The target is an antibiotic biosynthesis monooxygenase from an unclassified Streptomyces.

Target sequence: MSDDGTYWSSASWQVTEGKADEFIARWTDFLNWTNETTDGVLSGRLVRDAGDPHHFLSFGSWRDADAIDAWRADPQFAVHFGACRAVCEDVRAASYEVVVSG

Starting antibody Fv, with each chain numbered sequentially: VH: QVQLQQSGTELKKPGASVKISCKATGYLSPHDGMEWIKQRPGHGLEWIGEIFPQKGRTNYNENFKGKATFTANTSSNTVYMQLSSLTSEDSAVYYCARHDIITDKRYWGQGTLVTVSA VL: DIVMTQSQKFMSTSVGDRVSVTCKASQNVYDLLAWYQEKPGQSPKTLIYSVSKRFSGVPDRFTGSASGTDFTLTITNVQSEDLAEYFCQQQVSAPFTFGGGTKLEIK

Modelled complex:
Amino acid sequence: MSDDGTYWSSASWQVTEGKADEFIARWTDFLNWTNETTDGVLSGRLVRDAGDPHHFLSFGSWRDADAIDAWRADPQFAVHFGACRAVCEDVRAASYEVVVSG
Amino acid sequence: QVQLQQSGTELKKPGASVKISCKATGYLSPHDGMEWIKQRPGHGLEWIGEIFPQKGRTNYNENFKGKATFTANTSSNTVYMQLSSLTSEDSAVYYCARHDIITDKRYWGQGTLVTVSA
Amino acid sequence: DIVMTQSQKFMSTSVGDRVSVTCKASQNVYDLLAWYQEKPGQSPKTLIYSVSKRFSGVPDRFTGSASGTDFTLTITNVQSEDLAEYFCQQQVSAPFTFGGGTKLEIK
């Protein structure tokens, strides 16, 4: 059921040159924390831009929108998200609802 | 660019209450928190609490529970703080700030002076 | 509550100098540390967020750094308009506490 969630979180990460391996490690820690402690997360993915090795997109699939909100409200979210952001030049994030599935 | 506009100076007597406002220009997303901070001469800056207007979630500093109450009008992008049972200790400049939790950036309002005197 | 300590309340410097404002957290605050500038008669403005990232419009002569729970705001080539009070704030857990402030005077 991991990829069938109706609600998604996503972020675009522009990682500081030379810091991509460190970013992946920090995002992995963030994913592990999310999976271990957060109710309602179904799956998470981090993908690398084929045209820019320092640009990544992350995706989370969630049971409902309230689960995303609770996740972002957890103090440990600020710690983990902040650790990822610290090795980036820019980050943008939002919540989404699936409108088309294939 | 987001701008914050706070309501004007308040002069109150002990025992009264006051409600001050903070209006944001532009859209407030679900991950925008609106914070309130107290500044008294010689006492530095004290974080009062926050409200996430789109979700209605509030979080208060324990020292201000029962003193401060936050509300929001999302259609006007305005948040309010009510201070109850005013004493001279409540005389301060009160700032609102917008906190973007994704970037961790804060944008400050201009401040509202509240003076409580007999 | 996490205590943020700015041990120097006042500092004095001259135009062109380098000065460092320090802030110590009572426990780990990770990268969740900001610096604010409050000029006389003005509201606080964000200088630095996430320990070392400059807010829009902040000159590159302002830099932030950390070593463990010790945080430093460094101002190089100090200018007369840098006359202000500087505050740190932790953003790990509520209440999001501030340091006591450091007033920078320019000779």

Every structure and binding outcome described here was computed rather than measured.

The first variant carried the light-chain changes L:D31N and L:L32E in CDR-L1. L:D31 had contacted A86 of the target (whose residues take no prefix), and L:L32 had lain against A78 and V79. Predicted binding was improved. L:N31 only grazed the target, while L:E32 kept the A78 contact and formed a salt bridge with R85. This added charge pair probably helped, although neither change was tested alone. The variant became the reference, the best design so far, on which further changes were made.

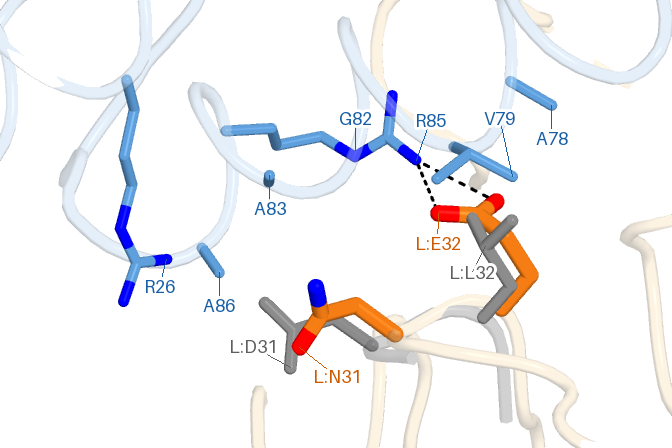
L:D31N and L:L32E are shown near A78, V79, R85 and A86, with old side chains gray, new ones orange and target residues blue. Only one of the repeated predictions is pictured each time, with dashes for its possible hydrogen bonds; a bond that most other predictions lack is treated as absent in the text.

L:Y30E was paired with L:S50N in CDR-L2. The tyrosine had touched V79, and the serine had hydrogen-bonded to R85. This variant was inferior by the score. The binder adopted a different pose, in which L:E30 formed a salt bridge with R26 and touched A86, while L:N50 had no stable partner. The new charge pair apparently did not make up for the original contacts.

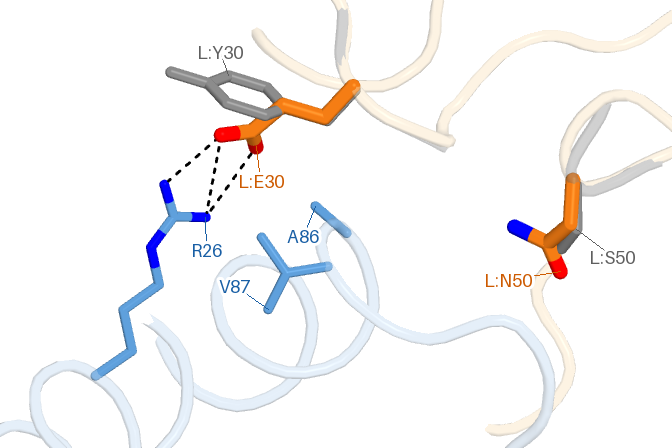
L:Y30E and L:S50N are shown with R26, A86 and V87.

The heavy-chain change H:K55Y, in CDR-H2, was combined with L:Y30K, replacing a lysine that formed a salt bridge with D69 and the tyrosine beside V79. The calculation strongly disfavored the pair. No reliable pose emerged, so the loss could not be traced to particular contacts.

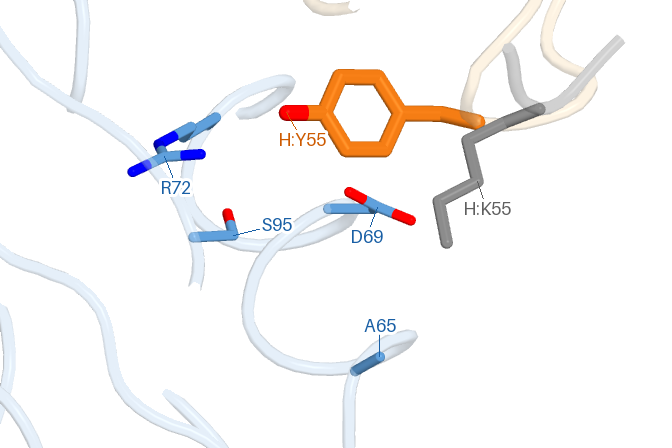
H:K55Y is overlaid on the reference pose near D69 and R72.

H:K55H alone replaced the same lysine, the charged partner of D69. It was predicted to stabilize the complex and was carried forward. The histidine rested against D69 without a salt bridge, and H:R57 gained a contact with A70. The charge pair was therefore dispensable, and a compact ring may have fitted better against this helical surface.

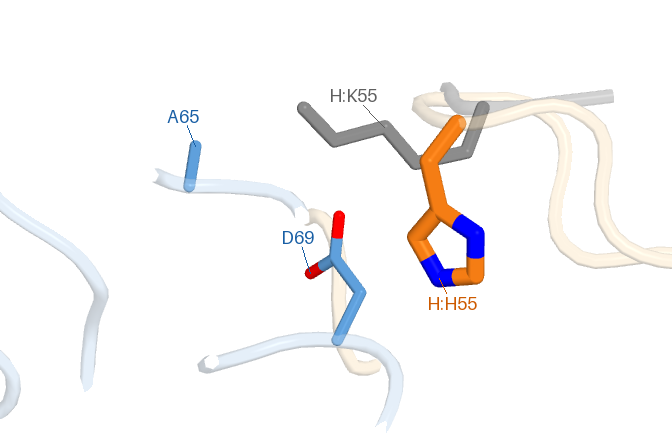
H:K55H is shown with A65 and D69.

H:D104G in CDR-H3 was tested with L:A94I in CDR-L3. The aspartate had formed a salt bridge with R85, whereas the alanine had no lasting target contact. The variant was predicted to bind worse. L:I94 reached P75, but H:G104 scarcely met R85, which also lost its contacts with L:S50 and L:K53. Disruption around this arginine probably outweighed the new nonpolar contact.

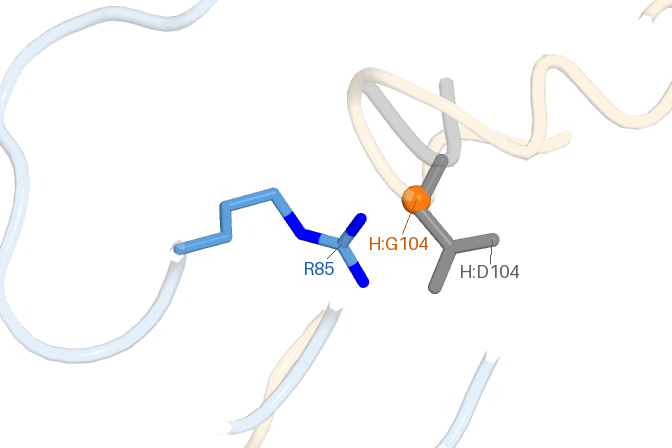
H:D104G is shown with R85.

H:D104G was then made on its own, again removing the carboxylate paired with R85. Predicted binding was greatly reduced. The glycine made little contact, and a new hydrogen bond from the H:I101 backbone to R85 did not compensate. This isolated the importance of the aspartate and suggested that L:A94I had softened the loss in the preceding variant.

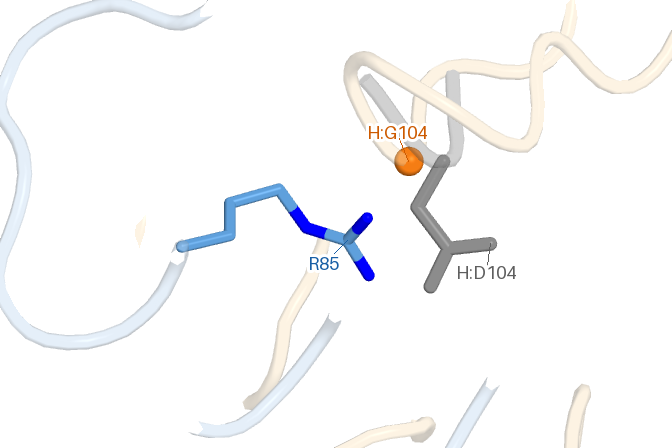
The single change H:D104G is shown beside R85.

L:A94I was next joined by L:S50Q, changing the alanine that lacked a partner and the serine hydrogen-bonded to R85. This combination was superior by the score and became the reference. L:Q50 lay against R85 and L:I94 against P75. In CDR-H2, H:F52 gained contact with A73, and H:N59 touched P75 and hydrogen-bonded to the A73 backbone. H:I102 lost V91 and R92, and L:Y30 left V79. The longer side chains plausibly improved the fit around A73, P75 and R85.

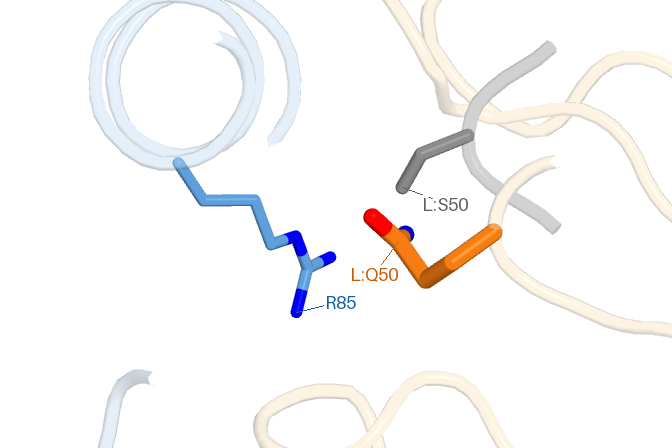
L:S50Q is shown with R85.

H:D104W and L:Y30K replaced the acidic partner of R85 and the tyrosine, which now covered G82, A83 and A86. Together they were predicted to destabilize the complex markedly. The tryptophan contacted A78 and R85, and the lysine touched V79. Added bulk seemed a poor substitute for the salt bridge, although the loss of the tyrosine may also have contributed.

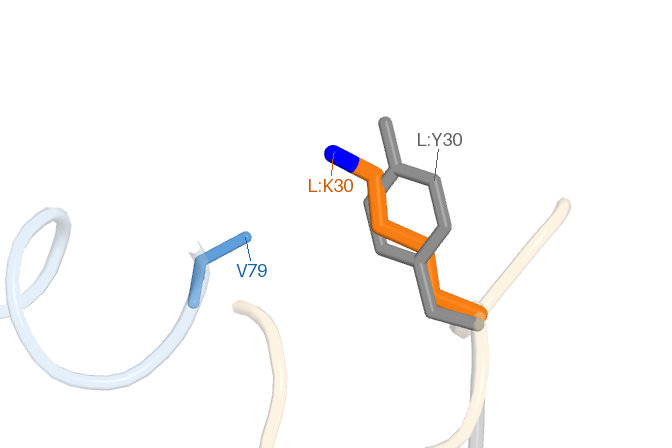
L:Y30K is shown with V79.

H:N59S was combined with L:Y30D. The asparagine had engaged P75 and the A73 backbone, and the tyrosine had spanned G82, A83 and A86. The result was far inferior by the score. The pose shifted, H:S59 made no steady contact, and CDR-H2 lost further interactions with D66, D69 and A73. Like glutamate earlier, L:D30 paired with R26, suggesting that an acid here may draw the binder out of position.

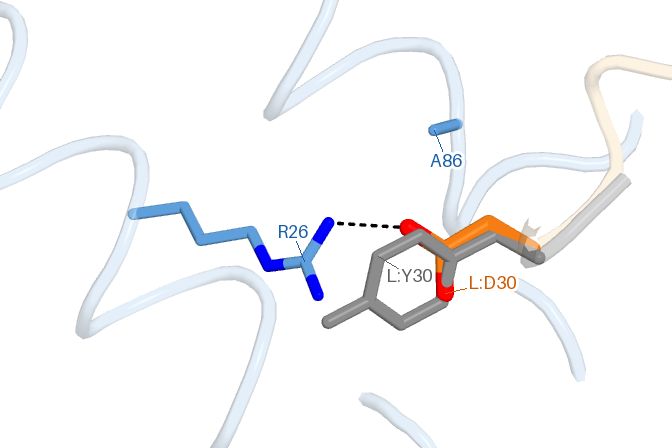
L:Y30D is shown with R26 and A86.

H:R57K and H:I101L were both conservative changes. The arginine had formed a salt bridge with D66 and lain across A70 and A73, while the CDR-H3 isoleucine had touched R72. Predicted binding fell sharply. The lysine kept those interactions and added D69, and the leucine kept R72 while adding F77 and a backbone hydrogen bond to R85. Although L:Y30 lost G82, the contacts did not explain so large a decline.

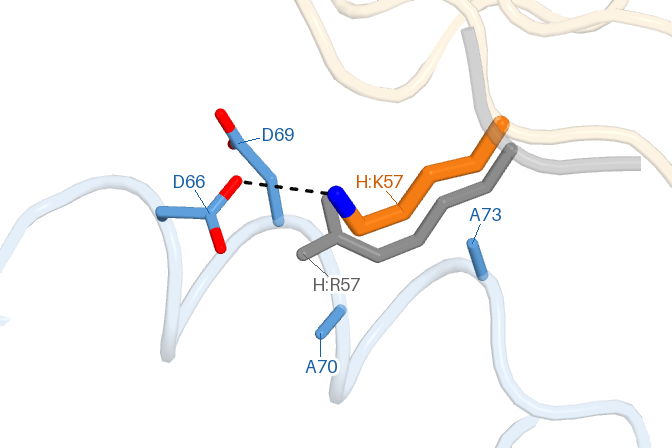
H:R57K is shown with D66, D69, A70 and A73.

H:D104S and L:Y30A shortened the residue paired with R85 and the one covering G82, A83 and A86. This variant was predicted to bind much worse. The serine hydrogen-bonded to R85, but the alanine had no persistent contact. A neutral hydrogen bond probably could not replace the charge pair, nor a methyl group the aromatic ring.

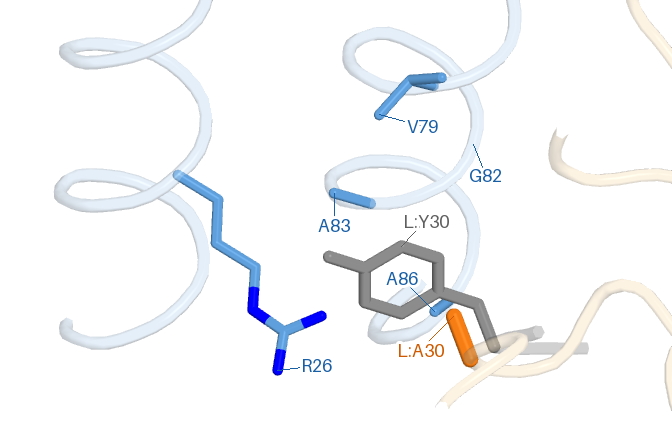
L:Y30A is shown with G82, A83 and A86.

H:R57Y and H:D104Y put tyrosines in place of the residues that formed salt bridges with D66 and R85, respectively. The pair was heavily disfavored by the calculation, which yielded no dependable pose. Losing both charge pairs was a plausible cause, but no contacts could be assigned to confirm it.

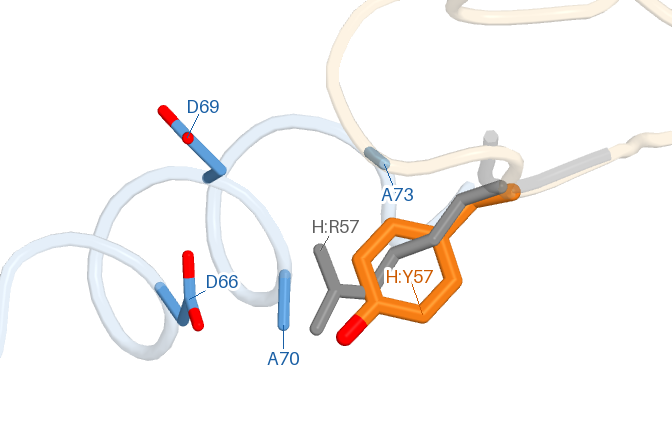
H:R57Y is shown with D66, D69, A70 and A73.

H:P30M in CDR-H1 accompanied L:Y30S. The proline had rested against D69, and the tyrosine against G82, A83 and A86. A large reduction in binding was predicted. The methionine only brushed D69, and the serine found no regular partner. Both positions lost contact, so either change could have been responsible.

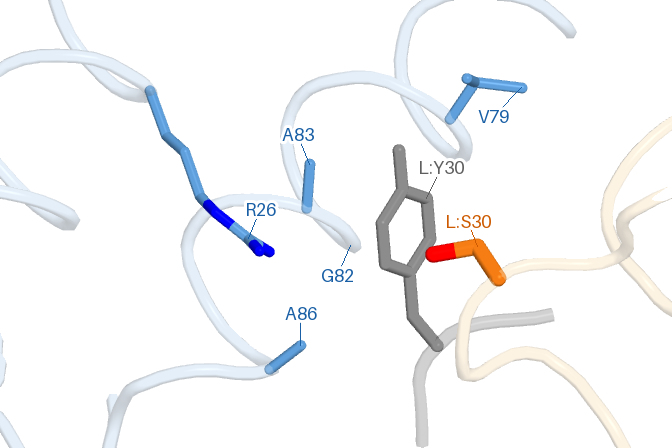
L:Y30S is shown with G82, A83 and A86.

L:Y30M and L:V92M introduced two methionines, one at the tyrosine over G82, A83 and A86 and one at a CDR-L3 valine that lightly touched P75, A78 and V79. The variant was disfavored by the calculation. L:M30 retained only A83, and L:M92 remained marginal. A flexible chain probably covered these small helical residues less well than a flat ring.

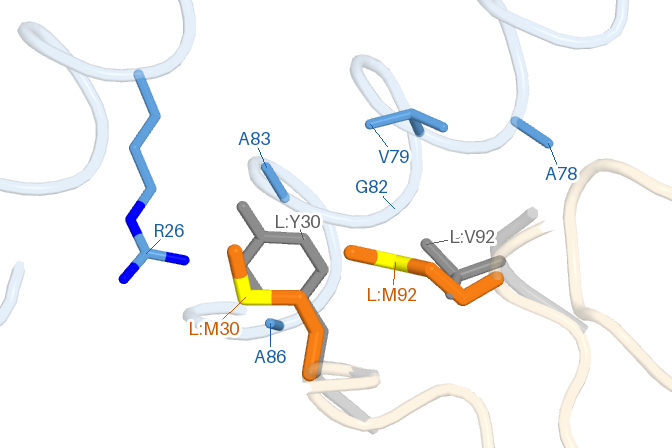
L:Y30M and L:V92M are shown with A78, V79, G82, A83 and A86.

L:Q91P altered a CDR-L3 glutamine that made only faint contact with A78. It was predicted to destabilize the complex. The proline was equally peripheral, but L:Y30 lost G82 and A86, and L:N31 lost its contact with A86. The effect was likely indirect, with proline perhaps constraining the loop and displacing neighboring CDR-L1.

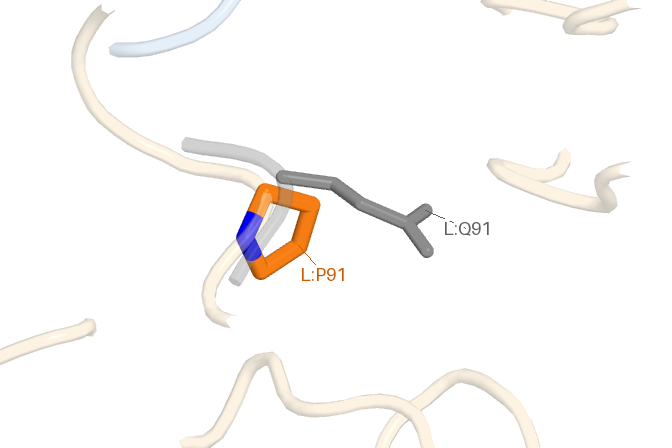
L:Q91P is shown with no target residue close enough to be drawn.

H:R57S was paired with L:E32D. The arginine had engaged D66, A70 and A73, while the glutamate had touched G82 and formed a salt bridge with R85. Predicted binding was reduced. H:S57 kept only a trace of contact with A73, and L:D32 preserved the salt bridge but not the G82 contact. Both shorter side chains appeared to lack the necessary reach.

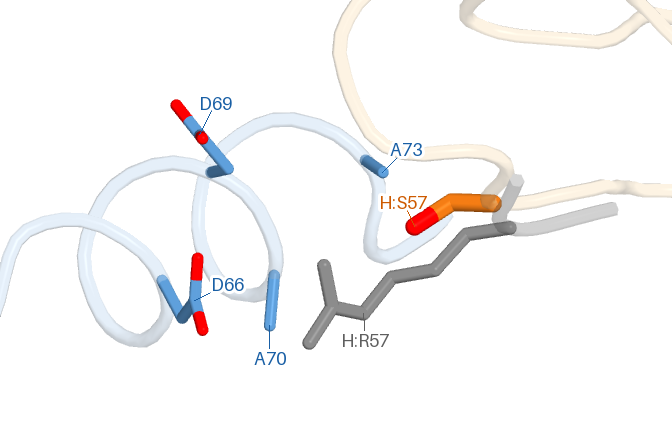
H:R57S is shown with D66, D69, A70 and A73.

L:E32N and L:Q50S changed two neighbors of R85, the glutamate paired with it and the glutamine lying against it. The variant was predicted to bind worse. L:N32 still touched G82 but offered R85 only a hydrogen bond, and L:S50 made no steady contact. Reduced charge and coverage around the arginine were the likely causes.

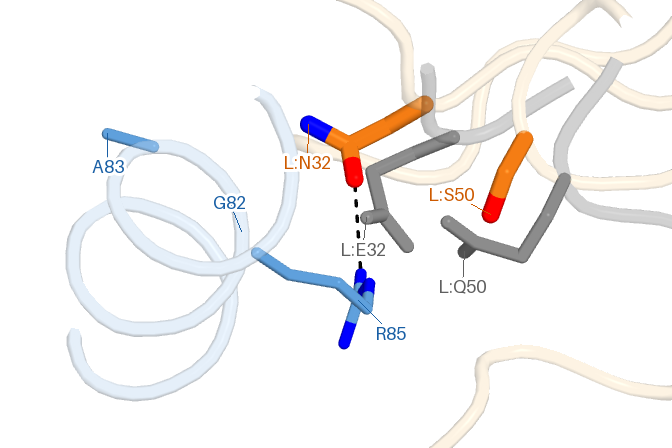
L:E32N and L:Q50S are shown with G82, A83 and R85.

H:I101L was combined with L:N31Q, at residues that had contacted R72 and A86, respectively. By the score, this variant was much inferior. Both contacts persisted, and the leucine again added F77 and a backbone hydrogen bond to R85, so the contacts gave no clear explanation. Both variants containing H:I101L did poorly, which cast suspicion on it without isolating its effect.

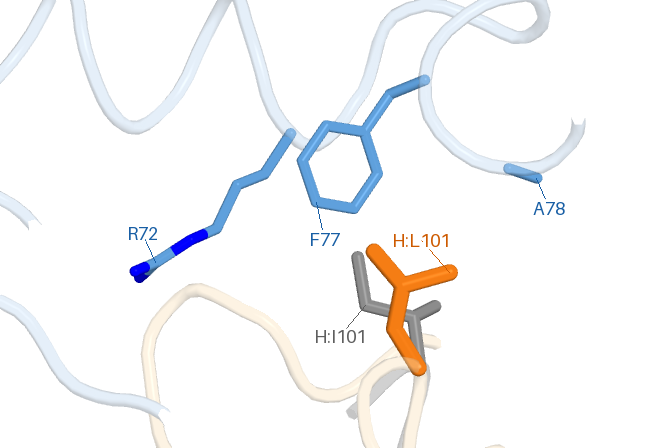
H:I101L is shown with R72, F77 and A78.

The best design overall was the reference established with L:S50Q and L:A94I, which also carried L:D31N, L:L32E and H:K55H. It was predicted to bind far better than the starting design, with a confidently modelled interface.

Final sequence: VH: QVQLQQSGTELKKPGASVKISCKATGYLSPHDGMEWIKQRPGHGLEWIGEIFPQHGRTNYNENFKGKATFTANTSSNTVYMQLSSLTSEDSAVYYCARHDIITDKRYWGQGTLVTVSA VL: DIVMTQSQKFMSTSVGDRVSVTCKASQNVYNELAWYQEKPGQSPKTLIYQVSKRFSGVPDRFTGSASGTDFTLTITNVQSEDLAEYFCQQQVSIPFTFGGGTKLEIK

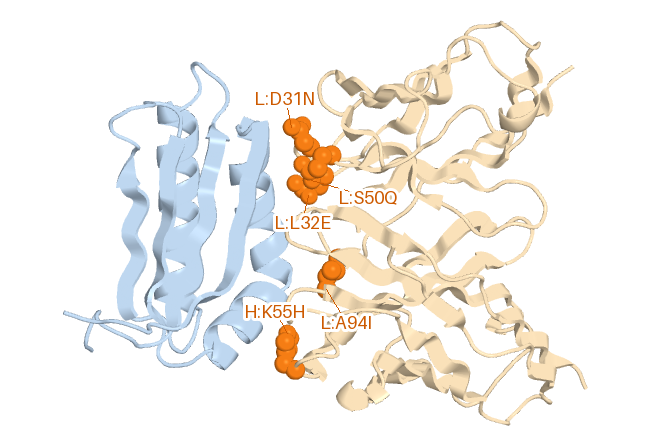
The whole final complex is shown with the target pale blue, the binder pale orange and the side chains that differ from the start as orange spheres.

For this largely helical site, the predictions favored surrounding R85 with two acids, H:D104 and L:E32, supported by L:Q50 and the backbone of H:I102, whose side chain met F81 and A93. The evidence was firmest for H:D104, since every variant that replaced it fared worse. Along D66 to P75, they favored arginine at H:57 for D66, histidine over lysine at H:55 beside D69, asparagine at H:59 for the A73 backbone, and nonpolar side chains at H:52 and L:94 against A73 and P75. Tyrosine at L:30 appeared best suited to G82, A83 and A86, although it was never changed alone.

The predictions argued against neutralizing the partners of R85, shortening side chains that reached the helices, and placing proline at L:91. Acids at L:30 that paired with R26, and leucine at H:101, occurred only in disfavored variants. Additional contacts did not by themselves imply better predicted binding.